The target was ferrous iron transport protein A from Actinomycetes.

Target sequence: MIPGPAPVPDAASAREREAVERILGRPLSQSWPAGALAPGSRVVVLRDPAWDGPWKIEFQGTIDAMGAPEPVQHPHAHPGELTYWVTFDAPQRDSDGCGPYRKAQIWGRYLRSEPDPEVGA

Starting nanobody (VHH) sequence: QWQLVESGGGLVQAGGSLRLSCTASGFTVSDYNIGWYRQTAGNEREWVAFIFKSGGLEYADSVKGRFTISRDNAKNTVYLQMNSLKPEDTAVYYCATARTFGRHALLYWGQGTPVTVSS

The two are predicted to dock like this:
């Protein structure tokens, strides 16, 4: 087994996590599942053609260390399906016109990993 | 359409007071946990005070005894009364909440209201 890099939350992420826990009324996980996208991974937030919401476009973001991925608590989730905290590159509005949002919990099925940025645009 | 608007910031001398307002539209403030945060020049947001759906309150240690958070449901507004202000309270103050939309938890901040406390 080759050990992968362990995520190390910094002080800024810990302060944000504490605030978000109070807003949500629940703790956030700090246990990073094996095989999950690592903090700092670049992703595209996908539009779901079978589900009308919340996003009408695709947009870029970064997997945020503020909270570790958590199992999705939903009847339509697959066993072990994860939801991720994502910080958006730009503020986004949802399909109801609400916002702007700068961070959200997004199911992993709606995330596509970006190629290594060293390859260039 | 959800909106939060902060107001009441300004320039005040140390030892002075300000009351910040966070007025919501599109939702009822008493149905959500609402927090006040501040951001000093270039730093990440740090929490200051929360009012919970239950009516419970929490404060950061740095503001306990000086700041009071409250809610006026008739005006759909959350207030932050800031007394005995210090220069280190200088920041842009934001109010924030979370919205669940479908399968996602969405974090929302207002536009912010700047507070400058001069010595």
């Amino acid at each position: 087994m080759i050990p992968g890099p362990a995520p190390v939350p910094d002080a800024a992420s810990a302060r944000e996590r504490e605030a978000v826990e109070r807003i949500l009324g629940r703790p956030l996980s700090q246990s990073w599942p094996a095989g999950a996208l690592a903090p700092g991974s670049r992703v595209v937030v996908l539009r779901d053609p079978a589900w009308d919401g919340p996003w009408k476009i695709e947009f870029q973001g970064t997997i945020d260390a503020m909270g570790a991925p958590e199992p999705v608590q939903h009847p339509h989730a697959h066993p072990g399906e994860l939801t991720y905290w994502v910080t958006f590159d730009a503020p986004q509005r949802d399909s109801d016109g609400c916002g702007p949002y700068r961070k959200a919990q997004i199911w992993g099925r709606y995330l596509r990993s970006e190629p290594d940025p060293e390859v260039g645009a | 359409q959800w909106q939060l608007v902060e107001s009441g910031g300004g320039l005040v001398q140390a030892g002075g007071s300000l009351r910040l307002s966070c007025t919501a539209s599109g939702f009822t403030v008493s149905d959500y946990n609402i927090g006040w945060y501040r951001q000093t020049a270039g730093n990440e947001r740090e929490w200051v005070a929360f009012i919970f759906k239950s009516g419970g309150l929490e404060y950061a240690d740095s503001v306990k005894g000086r700041f009071t958070i409250s809610r006026d449901n008739a005006k759909n507004t959350v207030y932050l009364q800031m007394n005995s202000l210090k220069p280190e309270d200088t920041a842009v103050y934001y109010c924030a909440t979370a919205r669940t939309f479908g399968r996602h938890a969405l974090l929302y901040w207002g536009q912010g209201t700047p507070v400058t406390v001069s010595s």

Every structure described here, and every gain or loss in binding, was computed rather than measured.

The first mutant was F52→Y, in the binder's CDR2, where F52 lay against target R22. Binding-wise, it was predicted to be impaired, and the starting sequence remained the working design. The mutant could not be placed reliably on the target, so the contacts did not explain the cost of the added hydroxyl.

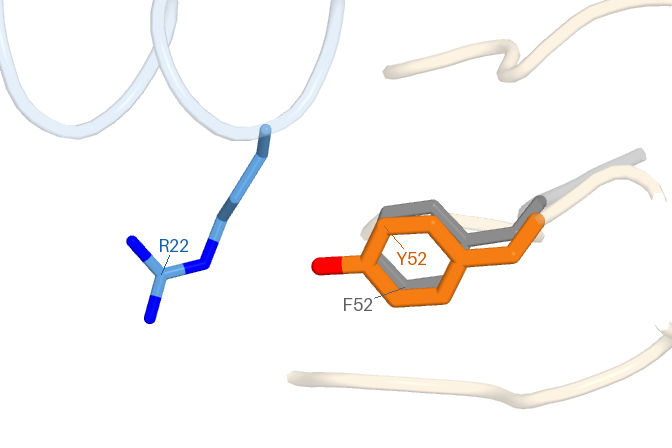
F52→Y beside target R22, with the old side chain in gray, the new one in orange and the target in blue. Here and below, any dashes link polar atoms that lie close in one sampled model; the text follows the consensus of the predictions, so the two can differ.

G102→N + L106→V altered CDR3, where G102 grazed target W51 and L106 rested on target W55 and Y101. The pair amounted to a large downgrade in predicted binding and was dropped. No dependable binding pose emerged. Valine may have been too short to reach the aromatic rings that leucine touched, though the asparagine could also have contributed.

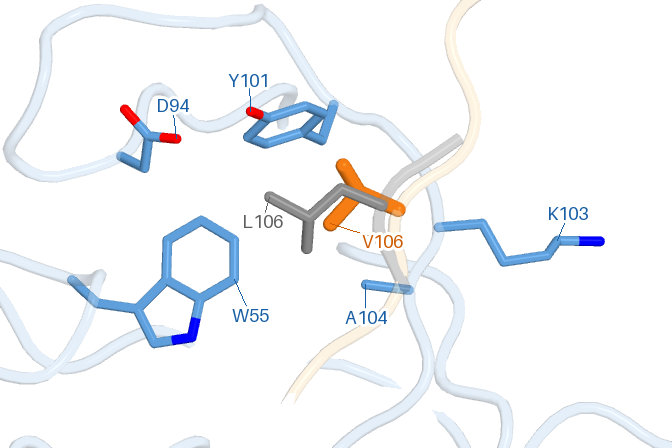
L106→V among target W55, D94, Y101, K103 and A104.

R99→F replaced a CDR3 arginine that formed salt bridges with target D94 and D96, hydrogen-bonded to Y101 and touched C98. With this mutation, the binder was expected to bind less tightly, so R99 stayed. The new pose was uncertain, but phenylalanine offers neither a positive charge nor a side-chain hydrogen bond, and probably suited this acidic loop poorly.

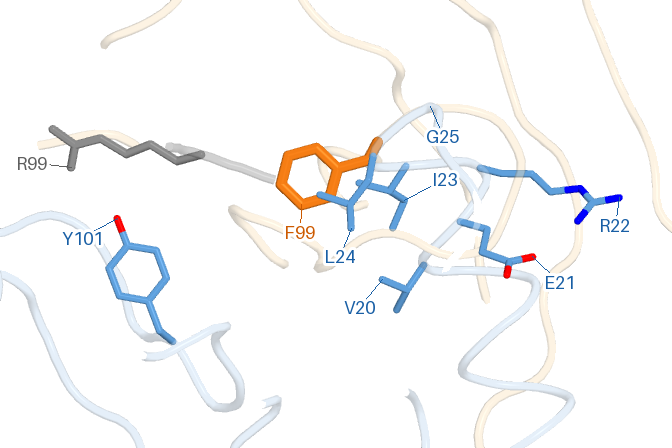
R99→F laid onto the earlier design's pose, with target V20 through G25 and Y101.

A105→I changed a CDR3 residue whose backbone hydrogen-bonded to that of Q105, in a target strand. When it was modeled, the complex was greatly stabilized, and the mutant became the working design. I105 kept the backbone bond and also packed against Q105. Nearby, binder R103 gained contact with target Y110, and binder H104 traded its bond to the Q105 backbone for packing and a hydrogen bond with target W55. Binder W109 lost contact with target R102. Isoleucine probably helped by covering more surface and, being β-branched, by favoring the extended shape needed for strand pairing.

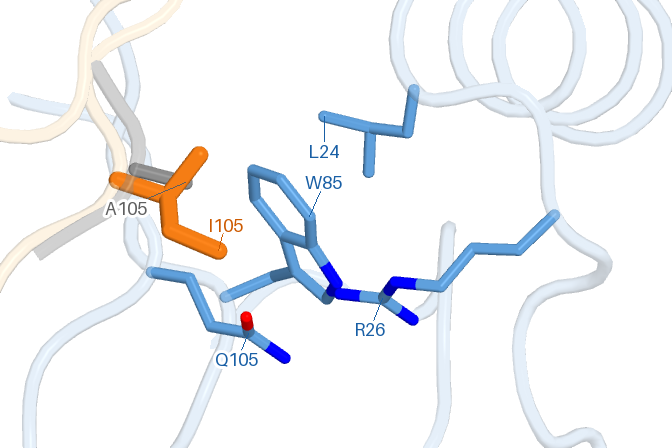
A105→I with target L24, R26, W85 and Q105.

R103→K + L106→G also fell in CDR3. R103 packed and hydrogen-bonded with target W107 and Y110, close to the like-charged R109, while L106 touched target W55 and Y101. The mutant was predicted to lose much of its affinity and was set aside. K103 preserved the arginine's contacts and added target W51, but G106 hardly reached the target, and binder H104 lost its hydrogen bond to W55. The missing leucine was the likelier cause, although this mutant could not separate the two.

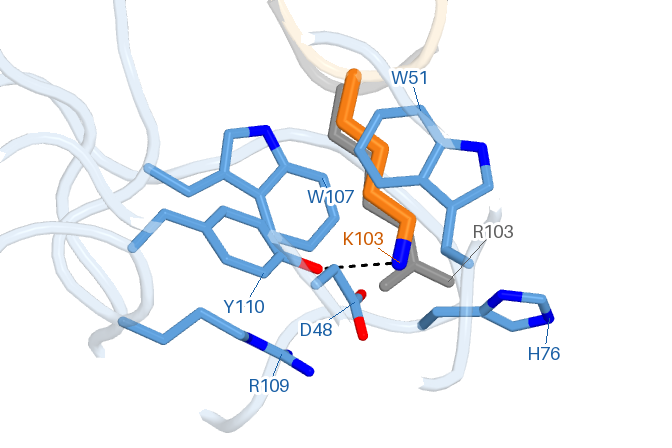
R103→K near target W51, W107, R109 and Y110.

G102→F + L106→W put aromatic rings in place of the glycine next to target W51 and the leucine on target W55 and Y101. Computed binding was severely impaired, and neither mutation was kept. F102 lay against target W51 and P54, and W106 extended the leucine's contacts to P54, F88, D94 and A104. However, binder R103 lost its hold on target Y110. The extra bulk may have pushed the loop out of its preferred fit even as it touched more of the target.

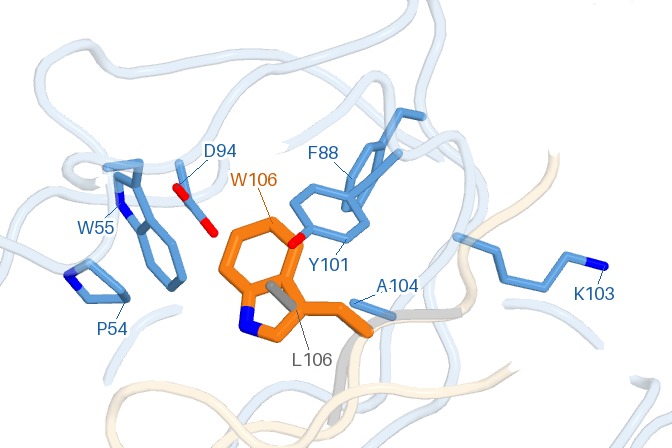
L106→W among target P54, W55, F88, D94, Y101 and A104.

R103→W + L106→E replaced the arginine on target W107 and Y110 and the leucine on target W55 and Y101. This was a steep downgrade in modeled binding, leaving the working design unchanged. W103 packed against target W51, H74 and W107 and hydrogen-bonded to H74. E106 hydrogen-bonded to target Y101 but left W55 and sat near the acidic D94. A carboxylate in a largely nonpolar site, beside another negative charge, was plausibly costly, though the tryptophan may have shared the blame.

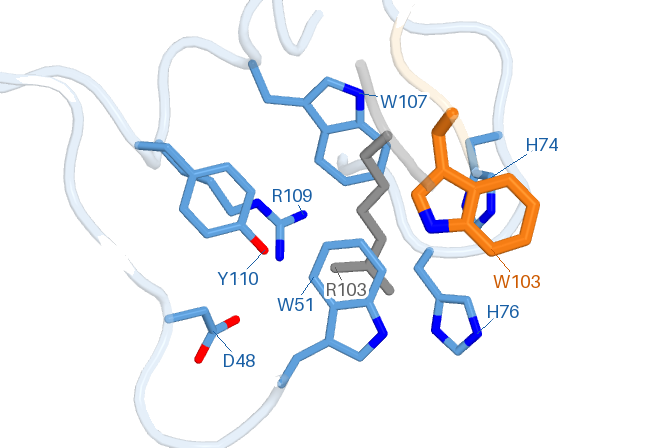
R103→W near target W51, H74, W107 and Y110.

R103→F changed only the arginine that bonded to target W107 and Y110 near R109. With phenylalanine there, the binder was expected to hold less tightly, and R103 was retained. F103 kept the backbone hydrogen bond to W107 and touched target W51, H74, W107 and Y110, but had no hydrogen bond to Y110. The added packing and the relief of charge repulsion apparently did not make up for the loss of a flexible, polar side chain.

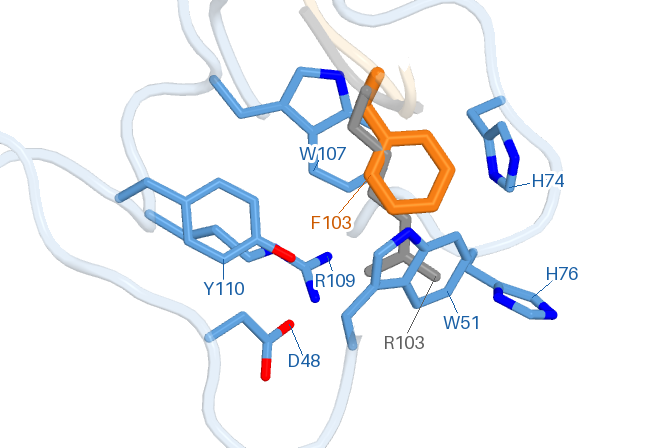
R103→F with target W51, H74, W107, R109 and Y110.

In I105→Y + Y108→L, the isoleucine had paired with target Q105, while CDR3's Y108 had rested on target G99 and Y101 and hydrogen-bonded to the G99 backbone. When the pair was modeled, the complex was strongly destabilized, and the mutant was discarded. Y105 kept the Q105 contacts, and L108 kept the packing but not the hydrogen bond. Binder H104 also lost its bond to target W55. These polar losses may have explained the decline, but neither mutation was tested alone.

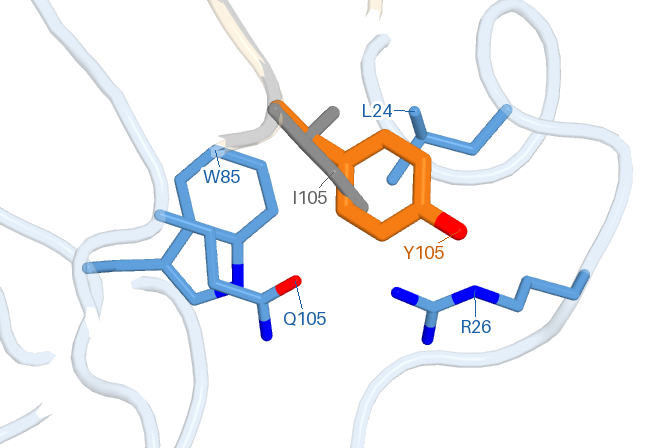
I105→Y with target L24, R26, W85 and Q105.

A96→V + F101→L changed a CDR3 alanine that only brushed target I23 and a CDR3 phenylalanine that lay on target P54, D94 and D96. The mutant was predicted to gain affinity, and both mutations joined I105 in the working design. V96 packed against I23, while L101 retained contact only with D94. Binder W109 regained target R102, and binder R99 lost its salt bridge to target D96. Better filling beside the nonpolar I23 was a plausible reason for the gain, but the credit could not be divided between the mutations.

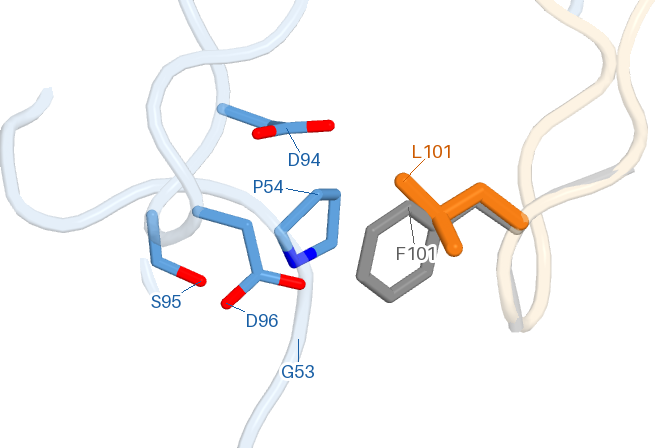
F101→L near target G53, P54, D94, S95 and D96.

L106→F enlarged the leucine that sat against target W55 and Y101. In terms of predicted binding, the mutant was badly impaired, so leucine stayed. F106 touched both residues and also target P54 and A104, but binder H104 no longer hydrogen-bonded to W55. As with tryptophan, a rigid ring probably fitted this site less well than leucine, despite reaching further.

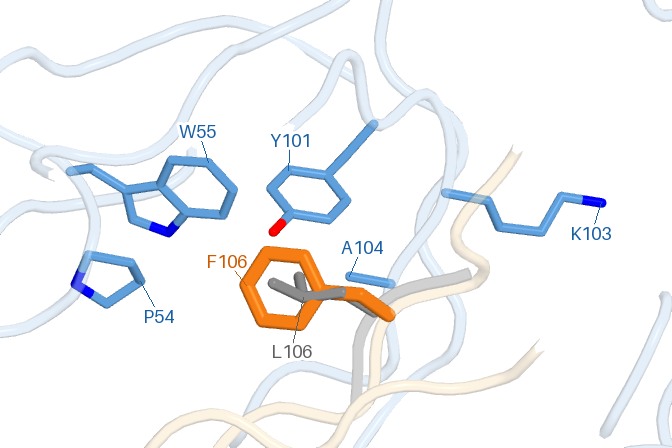
L106→F among target P54, W55, Y101, K103 and A104.

H104→N replaced the CDR3 histidine that nestled among target W51, P54, W55 and I106 and hydrogen-bonded to W55. It counted as a major downgrade in computed binding and was not carried forward. N104 touched only I106. Asparagine can mimic some of histidine's hydrogen bonding, but here it seemed to lack the reach and the flat ring needed to engage the tryptophans and proline.

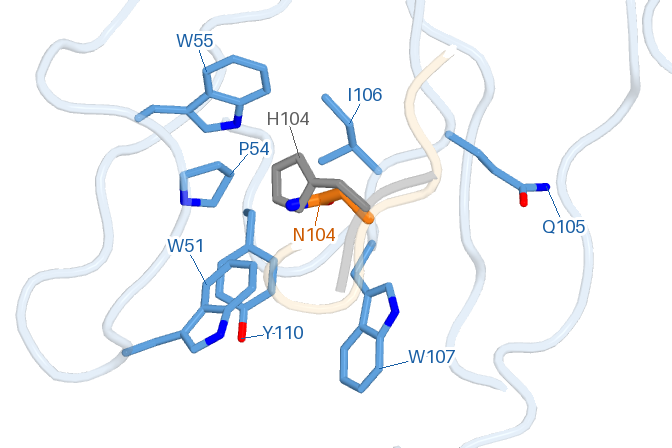
H104→N among target W51, P54, W55 and I106.

N33→Y + R103→V involved both CDR1 and CDR3. N33 hydrogen-bonded to the backbone of target R22 and I23 and packed against I23, while R103 lay on target W51, W107 and Y110 and bonded to Y110. With both mutations, the binder was expected to bind far less tightly, and the working design stood. Its placement was too uncertain to assign contacts. Tyrosine may have crowded the end of the target helix, and valine's side chain could not have bonded to Y110.

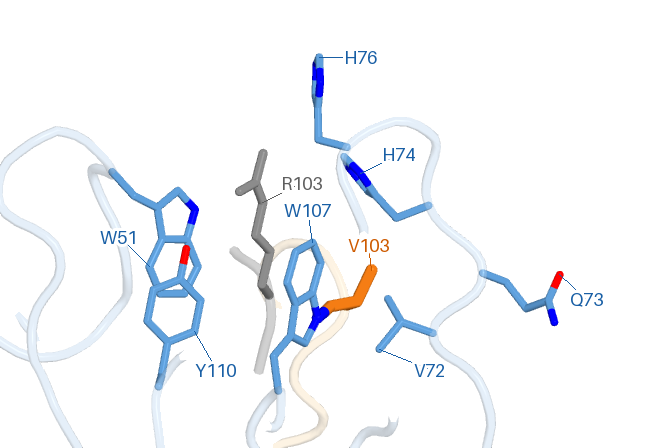
R103→V near target W51, H74, W107 and Y110.

E58→T + G102→L replaced a CDR2 glutamate salt-bridged to target R22 and the glycine that skimmed target W51. The modeled complex was greatly destabilized, and the pair was rejected. L102 packed against target W51 and G53, but T58 scarcely met R22. Binder N33 also lost its bond to the R22 backbone, and binder F50 lost target A19. A looser grip on the helix was a likely cause, although the loop may also have needed glycine's flexibility.

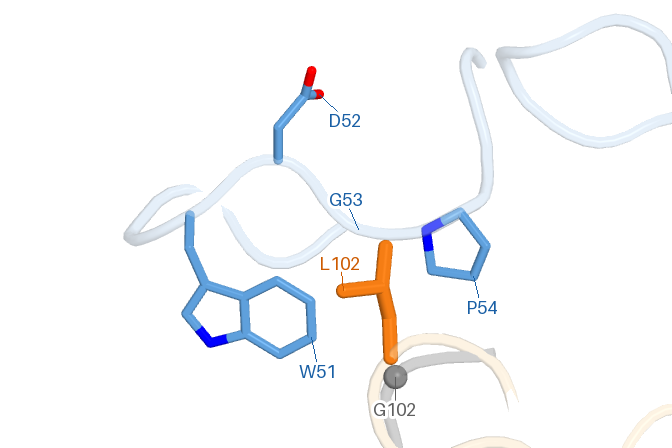
G102→L beside target W51, D52, G53 and P54.

L106→G, this time alone, removed the side chain resting on target W55 and Y101. The mutant was predicted to suffer a large loss of affinity and was not kept. G106 made only glancing contact with target Y101, K103 and A104. Binder H104 lost its hydrogen bond to target W55, and binder I105 its packing on target Q105. New contacts from binder R99 and L101 did not compensate, suggesting that leucine both filled its site and supported the neighboring residues.

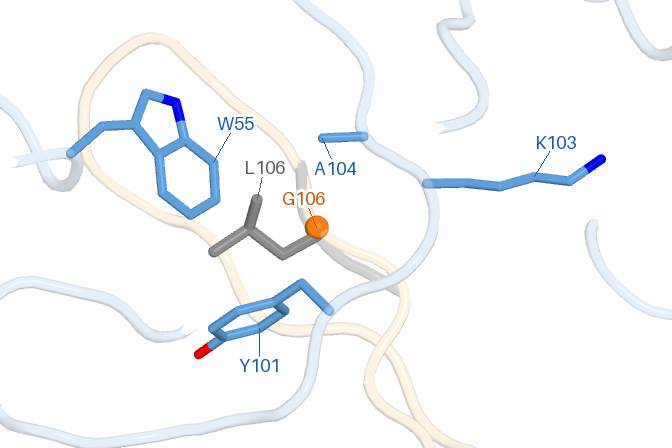
L106→G with target W55, Y101, K103 and A104.

N33→W + I105→S changed the asparagine bonded to the backbone of target R22 and I23 and the isoleucine paired with target Q105. Binding-wise, the prediction was a severe impairment, and neither mutation was adopted. No trustworthy pose was obtained. Tryptophan was probably too large to reproduce asparagine's bonds, and serine offered little surface for packing, so either could have been responsible.

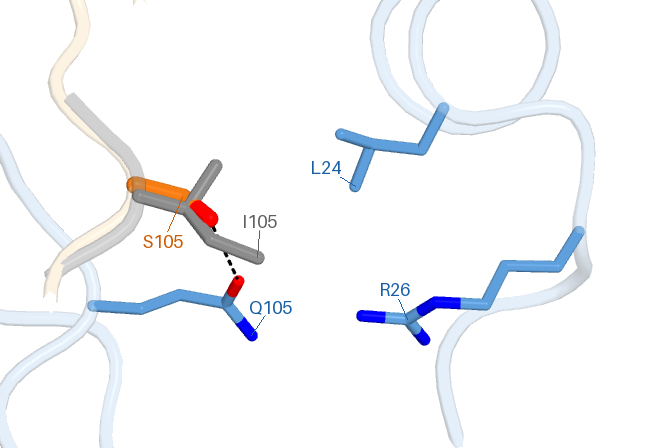
I105→S near target L24, R26 and Q105.

R99→E reversed the charge of the arginine that, in the working design, formed a salt bridge with target D94 and a hydrogen bond with target Y101. It was a large downgrade in predicted binding, and arginine was retained. The mutant's position on the target was unresolved, but repulsion between the glutamate and target D94 and D96 was a reasonable inference.

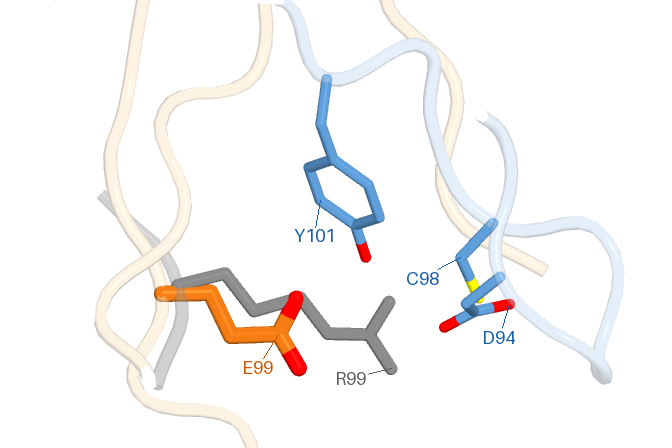
R99→E with target D94, C98 and Y101.

R99→S + Y108→F replaced the arginine linked to target D94 and Y101 and the tyrosine bonded to the backbone of target G99. With this pair, the binder was expected to bind much less tightly, and the working design was left as it was. S99 made no consistent contact with the target. F108 still lay on G99 and Y101 but lacked the hydrogen bond, and binder H104 lost its bond to target W55. Packing alone apparently could not stand in for these polar links, though each mutation's share remained unknown.

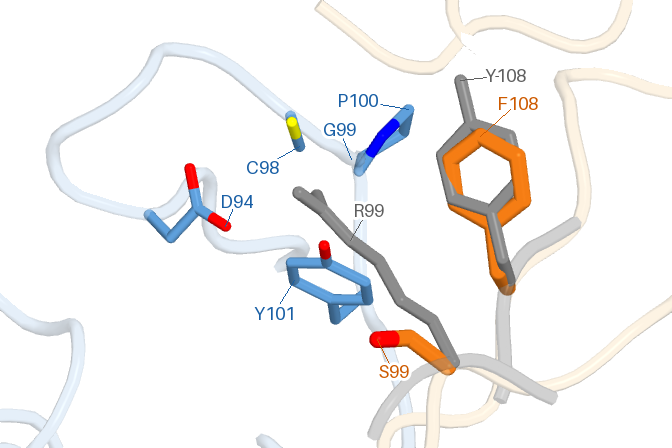
R99→S + Y108→F with target D94, C98, G99, P100 and Y101.

The best design overall carried A96→V + F101→L + A105→I. It was predicted to bind far better than the starting nanobody, and its interface was modeled with confidence.

Final sequence: QWQLVESGGGLVQAGGSLRLSCTASGFTVSDYNIGWYRQTAGNEREWVAFIFKSGGLEYADSVKGRFTISRDNAKNTVYLQMNSLKPEDTAVYYCVTARTLGRHILLYWGQGTPVTVSS

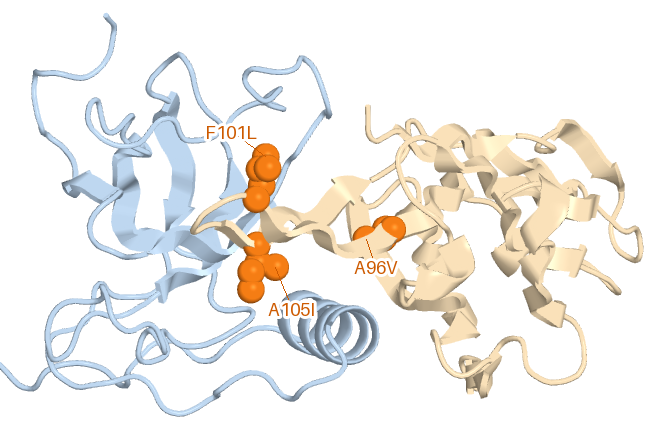
The whole final complex, with the target in pale blue, the binder in pale orange and the side chains from A96→V + F101→L + A105→I as orange spheres.

The predictions favored a binder whose CDR3 paired with the target strand, through backbone bonds from I105 and L107 to target Q105 and K103. Isoleucine at binder position 105 gave the clearest gain. Position 106 called for leucine against target W55 and Y101, position 104 for histidine among target W51, P54 and W55, and position 99 for arginine facing target D94. Arginine was also preferred to phenylalanine at 103, beside target Y110.

Paired mutations gave less direct support for V96 with L101, for glycine at 102 and for the hydroxyl of Y108. The same held for binder N33 and E58, which gripped the target helix at R22 and I23. The predictions disfavored emptying position 106 or giving it an aromatic ring, shrinking H104 to asparagine, removing or reversing the charge at 99, and adding a hydroxyl to F52. Overall, they favored medium-sized aliphatic side chains and intact polar links over bulkier residues that simply touched more of the target.